# An antibody Fv against a DUF551 protein

The target is a DUF551 domain-containing protein from Hallerella succinigenes, possibly just one domain of it.

Target sequence: MKHETRNIADLSRIPTCSEFARLKQELESLRAKLPKWHRCDEPDDDGFVDLPPESGCYFAQYETTWADGVTKSYCDSLEFDEDACDWPQLTNHCRVIQWCENPTPPEE

Starting Fv: VH: QVQLQQSGPELVRPGVSVKISCKGSGYNTLYFAIHWVKQSHAESLEWIGVIFFFDGDANYNQKFKDKATMTVDISSSTAYLELARLTSEDSAIYYCARLSRKTRAMAYWGQGTLVTVSS VL: DIVMTQTPKFLLVSAGDKVTITCKASQSVNDKLTWYQQKPGQSPKLLIYYASNRHTGVPDRFTGSGYGTDFTFTISTVQAEDLAVYFCQQHFTEQRTFGGGTKVEIK

The predicted pose of the binder on its target:
């Protein structure tokens, strides 16, 4: 538990049980604020994937197959068209794997 | 508009296979599944299975596991149903259908493909 | 598989009559019960989803109710164009199953 102690920087200090519990609570709170990713390739029991419910801009991970046959993955902000159920910025050799809501700017 | 266009009627002999098609338009088929339904007479609808375009993953009705094979061709937006070792019991109208996002029910149906197995 | 028992199998009615069709599931399907109409020579048409919600464009005379195992479909005042076979269908499980159908004919 204890490590050697130094005069200027005490890098061996171990958090108390109370401090550890507080840090764990803060970590869980921060994780709850992360955007929820929705997969386009894992259907539910009804055979549906979570496409965006409305037209708008979303963060998306998508795959592109290049002319040499190599597939690479990218992340970008993409528009979704709910009427076509499609991502109009992407060409026909791209496919969206997952997406999430854009973060909302803080109020004031 | 969502449309499902099926291939034309088939007249085949027993023991042969048939492959029917269902082309989707008006939406990106990649993100959707296609269901297949058999109608052997006016009061008989049977679910055959469902296939997802994205990865070609399919779930079959146990009754049809040894009879039916579902595939997709992403580039042509077309789903296929292949029926093997045909008998007279396979004579039916075969439909493809897509669920709507709002209802989670089969709101979009193909026009049906009549398969007739003559002896 | 969940067996859907649909009754009656056949109805001969006069225009203006009330039609009632019952669908019983062999185990609970919650509200995951759908009603379809199939007119002669046509593909099935969605009427009711989630047991009681009318699909867009479906007239008010068509209603559905029920939860769990017992479901009812009603045409309040049947019209000549309602001549069809009606099917219930559950989607509570991946193995979707249809009822045996009810043929409705008008005198």

The site spans an aspartate-rich loop from Cys40 to Pro53, a stretch from Phe80 to Trp87, and the strand from Arg95 to Ile97. Numbering is sequential along each chain. Binder residues are labelled heavy or light, and all others are the target's. Structures and outcomes here are model predictions, so experiments might show something different.

## Heavy p.Ser100Arg

Carrying this swap, the binder is predicted to interact more weakly than the starting design. Heavy Ser100, in CDR-H3, only grazes Phe48, and the arginine variant cannot be placed reliably. So faint a contact does little to explain the loss.

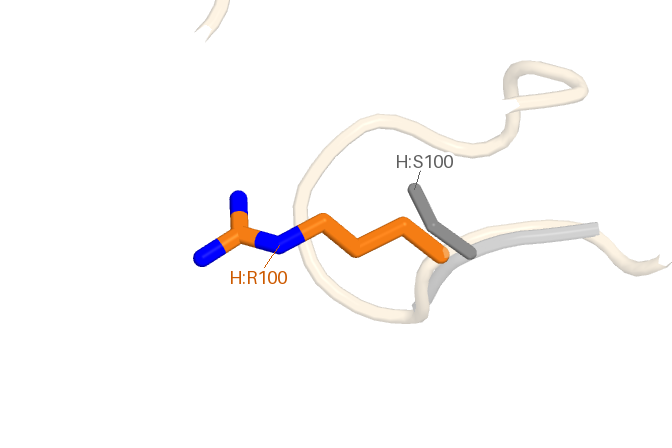
Heavy p.Ser100Arg, with no target residue near enough to draw; close-ups show old side chains gray, new ones orange and target residues blue. The close-ups each come from a single predicted structure, whose polar contacts are dashed; a bond that most other predictions lack is treated as absent in the text.

## Heavy p.Arg104Asp

The predicted verdict on this variant is a greatly impaired binder. Heavy Arg104 forms salt bridges with Asp44 and Asp46 and lies against Phe48. With aspartate, the binding arrangement is uncertain; charge reversal probably turns attraction into repulsion.

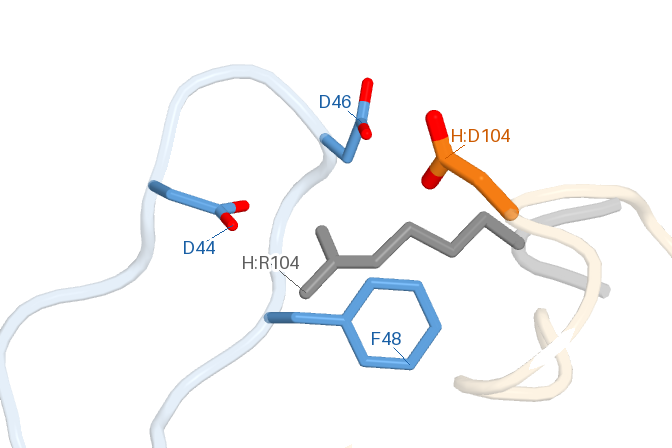
Heavy p.Arg104Asp, laid onto the earlier design's pose, with Asp44, Asp46 and Phe48.

## Heavy p.Tyr31Ser and p.Leu99Arg

These swaps render the binder far less potent in prediction. Heavy Tyr31 nestles among Cys40, Leu51, Trp87 and Val96 and hydrogen-bonds to the Val96 backbone, while heavy Leu99 touches Asp46 and Phe48. No dependable complex emerges. Serine probably leaves the hydrophobic patch unfilled, although either swap could be responsible.

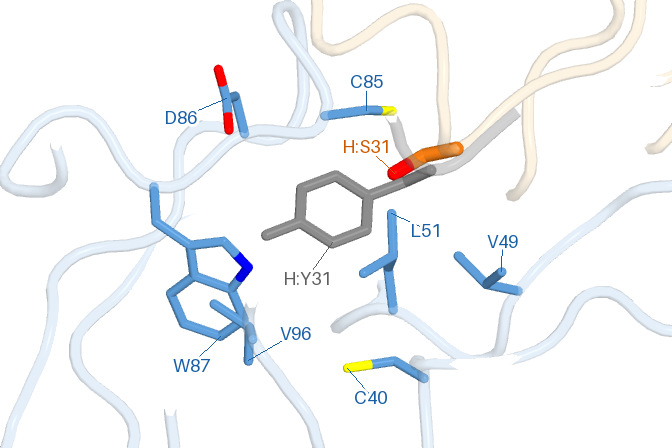
Heavy p.Tyr31Ser, with target residues including Cys40, Leu51, Trp87 and Val96.

## Heavy p.Asp55Asn and p.Asp57Thr

With this pair, the modelled interaction is stronger, making a new running best. In CDR-H2, heavy Asp55 merely brushes Asp41, whereas asparagine hydrogen-bonds to its backbone. Heavy position 57 has no lasting contact either way, and heavy Phe54 loses a backbone bond to Arg95. Shedding two negative charges plausibly suits this acidic site.

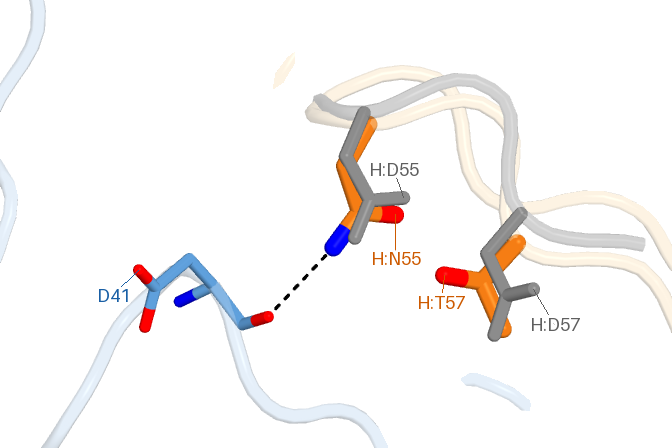
Heavy p.Asp55Asn and p.Asp57Thr, with Asp41.

## Heavy p.Ala33Gly and p.Phe54Tyr

The computed verdict is an improved binder, and both swaps carry forward. Heavy Ala33 rests against Gly47; glycine instead makes a backbone-to-backbone hydrogen bond with it. Heavy Phe54 contacts Asp41, Arg95 and Ile97. Tyrosine trades Ile97 for Cys40 and Val96, restores the Arg95 bond and adds one to the Val96 backbone.

Heavy His35 and Val50 also reach Asp46, and heavy Asn59 bonds to the Asp45 backbone, although heavy Leu99 leaves Phe48. Losing a methyl group may let the loop settle closer.

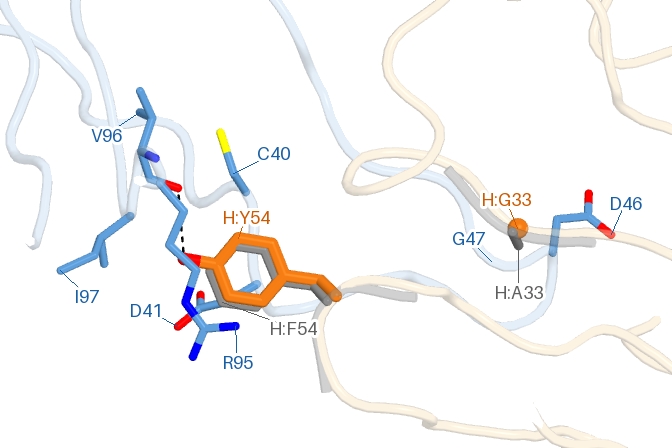
Heavy p.Ala33Gly and p.Phe54Tyr, with target residues including Cys40, Gly47, Arg95 and Val96.

## Heavy p.Gly33His and p.Phe52Tyr

Together these make the binder much less potent in the model. Heavy Gly33 bonds to Gly47, and heavy Phe52 sits against Asp41, Pro43 and Val49. The variant's placement is unresolved. Both swaps add bulk at close contacts, so crowding is a reasonable guess.

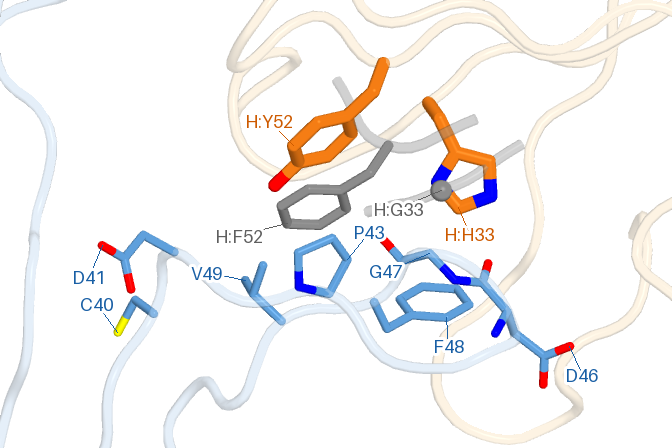
Heavy p.Gly33His and p.Phe52Tyr, with target residues including Asp41, Pro43, Gly47 and Val49.

## Light p.His91Ser

Carrying this swap, the binder roughly matches the running best in predicted strength. Neither residue at this CDR-L3 position touches the target consistently, which fits the outcome. Histidine stays.

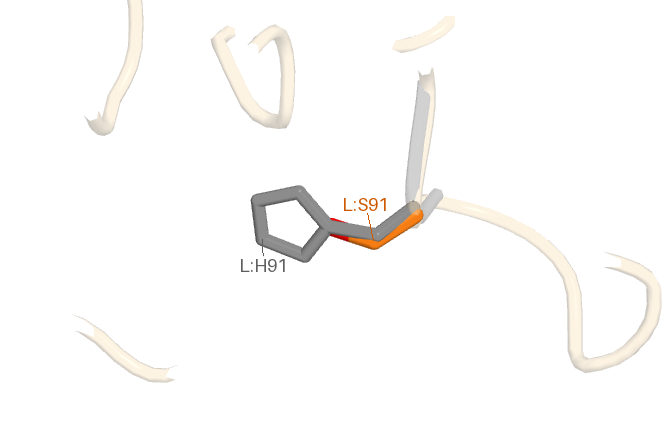
Light p.His91Ser, with no target residue near enough to draw.

## Heavy p.Ser100Asp and light p.Glu94Gly

The predicted verdict is a greatly improved binder, which becomes the running best. Light Glu94 presses against the like-charged Asp45, while glycine hardly reaches it, probably relieving repulsion. Heavy Asp100 gives up serine's faint touch on Phe48 and has no regular partner, so its contribution is unclear. Heavy Val50 gains contact with Gly47 and heavy Phe52 with Cys40, while heavy Leu99 eases off Asp46.

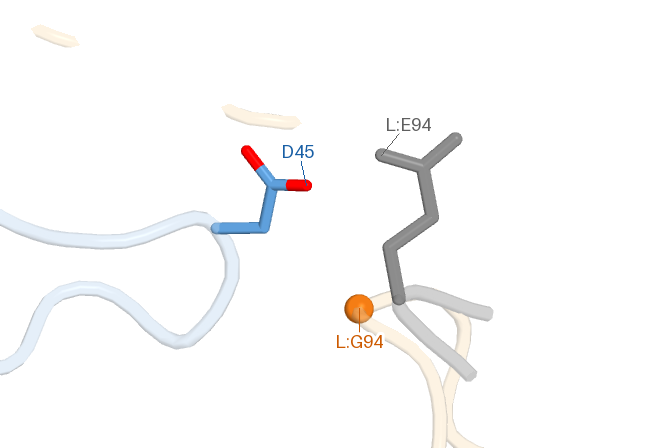
Light p.Glu94Gly, with Asp45.

## Heavy p.Tyr54His

This swap renders the binder far less potent in prediction. Histidine keeps tyrosine's hydrogen bonds to Arg95 and Val96 but no longer packs against Cys40 or Val96, and the heavy Gly33 bond to Gly47 disappears. Hydrogen bonding alone seems insufficient here without the larger ring's fit.

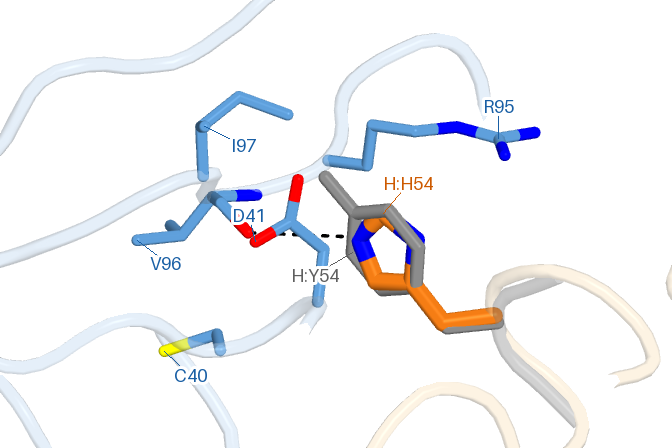
Heavy p.Tyr54His, with Cys40, Asp41, Arg95, Val96 and Ile97.

## Heavy p.Gly26Tyr and p.Leu99His

With these swaps, the computed interaction is much weaker than that of the running best. Heavy Gly26 skims Asp83 and Ala84, and heavy Leu99 skims Asp46 and Phe48. The variant has no trustworthy docking, and these marginal contacts do not reveal why.

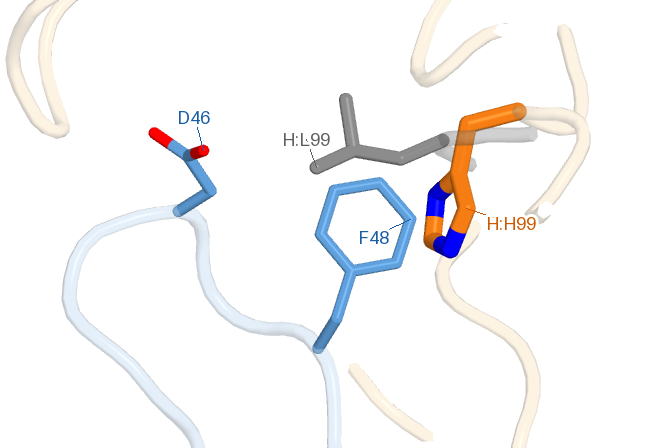
Heavy p.Leu99His, with Asp46 and Phe48.

## Heavy p.Phe32Tyr and p.Asn55Asp

The modelled verdict is a severely impaired binder. Heavy Phe32 lies against Leu51 and Cys85, and heavy Asn55 bonds to the Asp41 backbone; the variant's contacts cannot be established. A hydroxyl may suit the nonpolar patch poorly, and aspartate returns negative charge beside Asp41.

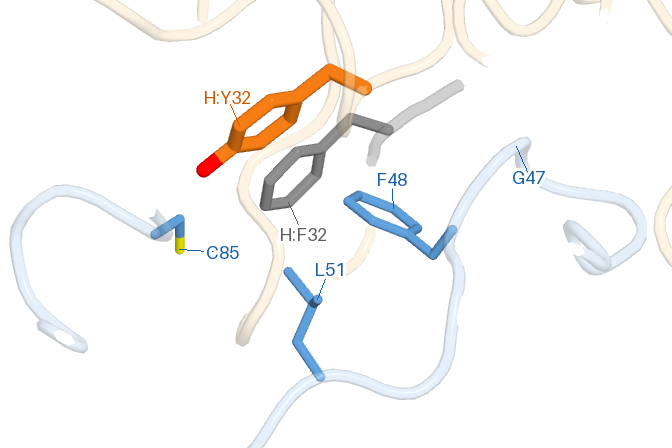
Heavy p.Phe32Tyr, with Gly47, Phe48, Leu51 and Cys85.

## Heavy p.Tyr54Phe and p.Arg104Thr

This pair leaves the binder less potent in prediction. Heavy Phe54 shifts from Cys40 and Val96 to Ile97 and lacks both of tyrosine's hydrogen bonds. Heavy Thr104 keeps Phe48 but, being neutral, forfeits the salt bridges to Asp44 and Asp46. Heavy Leu99 regains its packing, while heavy Gly33 and Val50 lose Gly47. Both swaps remove polar links, and either may matter.

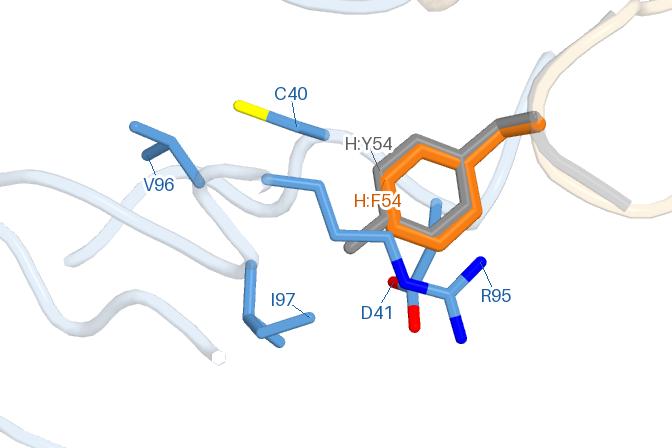
Heavy p.Tyr54Phe, with Cys40, Asp41, Arg95, Val96 and Ile97.

## Heavy p.Phe32Tyr and p.Tyr54Phe

Carrying both, the binder is expected to interact far more weakly. Heavy Tyr32 keeps Cys85 but loses Leu51, and heavy Phe54 again lacks tyrosine's bonds. Heavy Asn28 loses its backbone bond to Ala84, while heavy Arg101 exchanges a Pro52 backbone bond for one to Val49 and touches Phe48. Both designs with heavy Tyr32 fare badly, though neither isolates it.

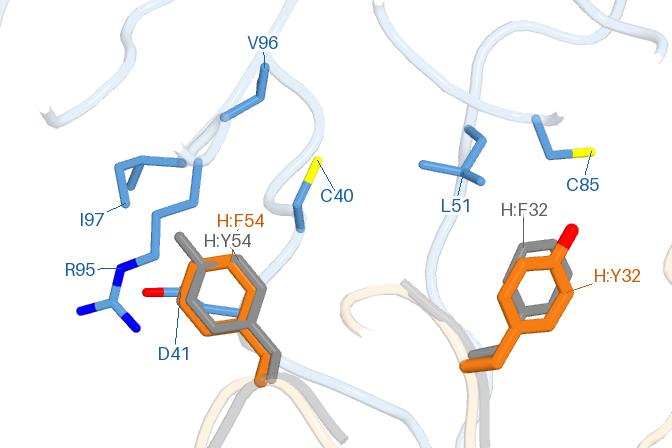
Heavy p.Phe32Tyr and p.Tyr54Phe, with target residues including Leu51, Cys85, Arg95 and Val96.

## Heavy p.Asn28Tyr and p.Tyr54Asn

The computed verdict is a greatly impaired binder. Heavy Asn28 hydrogen-bonds to Asp86 and the Ala84 backbone, and heavy Tyr54 spans Cys40, Asp41, Arg95 and Val96. The model finds no convincing arrangement for the variant, perhaps because a compact polar contact and a broad aromatic one are disturbed together.

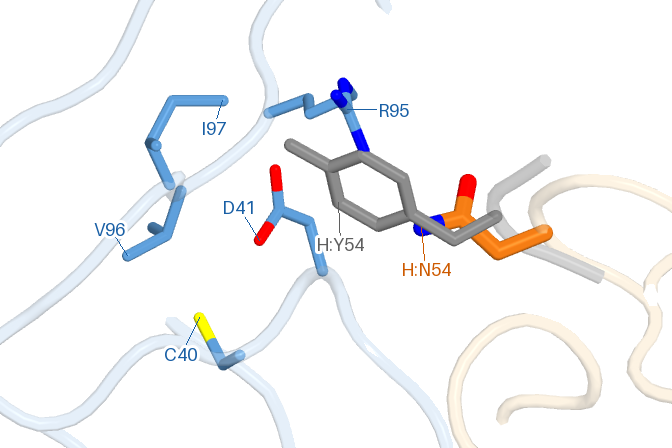
Heavy p.Tyr54Asn, with Cys40, Asp41, Arg95, Val96 and Ile97.

## Heavy p.Ala105Gly

This swap renders the binder more potent in prediction, and it is kept. Neither residue holds a contact with the target, so the explanation is uncertain. Glycine may give CDR-H3 freedom to position the neighbouring heavy Arg104.

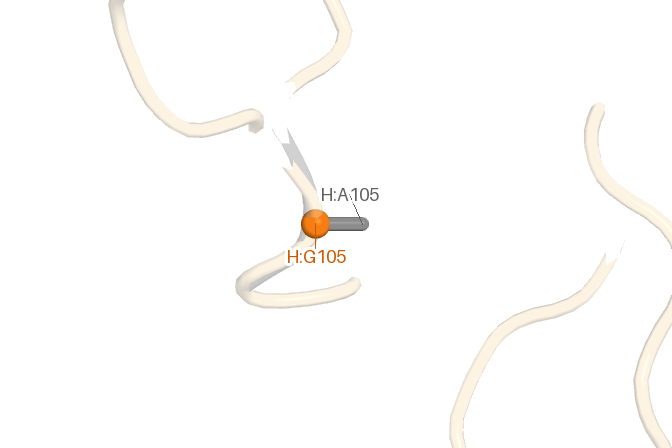
Heavy p.Ala105Gly, with no target residue near enough to draw.

## The resulting design

The overall best carries heavy p.Ala33Gly, p.Phe54Tyr, p.Asp55Asn, p.Asp57Thr, p.Ser100Asp and p.Ala105Gly, plus light p.Glu94Gly. It is predicted to bind far better than the start, through a confidently modelled interface in which heavy Thr57 now meets Pro43.

Its sequence: VH: QVQLQQSGPELVRPGVSVKISCKGSGYNTLYFGIHWVKQSHAESLEWIGVIFFYNGTANYNQKFKDKATMTVDISSSTAYLELARLTSEDSAIYYCARLDRKTRGMAYWGQGTLVTVSS VL: DIVMTQTPKFLLVSAGDKVTITCKASQSVNDKLTWYQQKPGQSPKLLIYYASNRHTGVPDRFTGSGYGTDFTFTISTVQAEDLAVYFCQQHFTGQRTFGGGTKVEIK

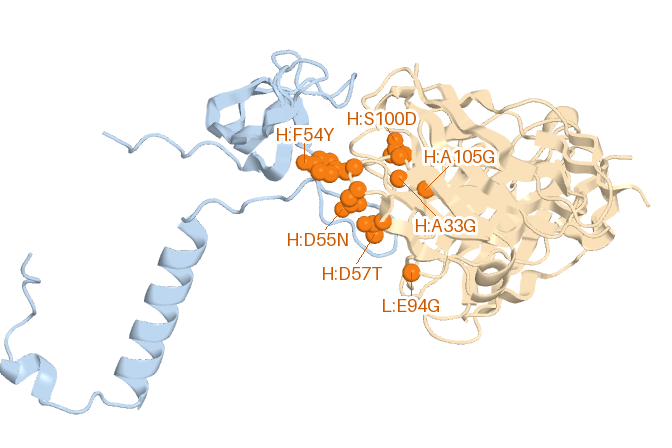
The whole final complex, with the target pale blue, the binder pale orange and side chains that differ from the start as orange spheres.

## What this target wants

The predictions favor positive charge facing Asp44 and Asp46, supplied by heavy Arg104 and, at Asp46, light Arg96. They favor aromatic rings at heavy Tyr31, Phe32, Phe52 and Tyr54, covering the surface around Cys40, Val49, Leu51, Cys85, Trp87 and Val96. At heavy 54, tyrosine combines packing with hydrogen bonding, and histidine is a poor substitute.

The favored design also grips the target's backbone through heavy Asn28, Gly33, His35, Asn55, Asn59 and Arg101. Glycine appears to suit heavy 33 and 105 and light 94, although only heavy 105 is tested alone.

The predictions discourage acidic side chains facing the aspartate-rich loop, as at heavy 55 and 104 and light 94, and more tentatively added bulk at heavy 32, 33 and 52. Charge preference depends on position: at heavy 100, arginine lowers predicted binding, while the best design carries aspartate.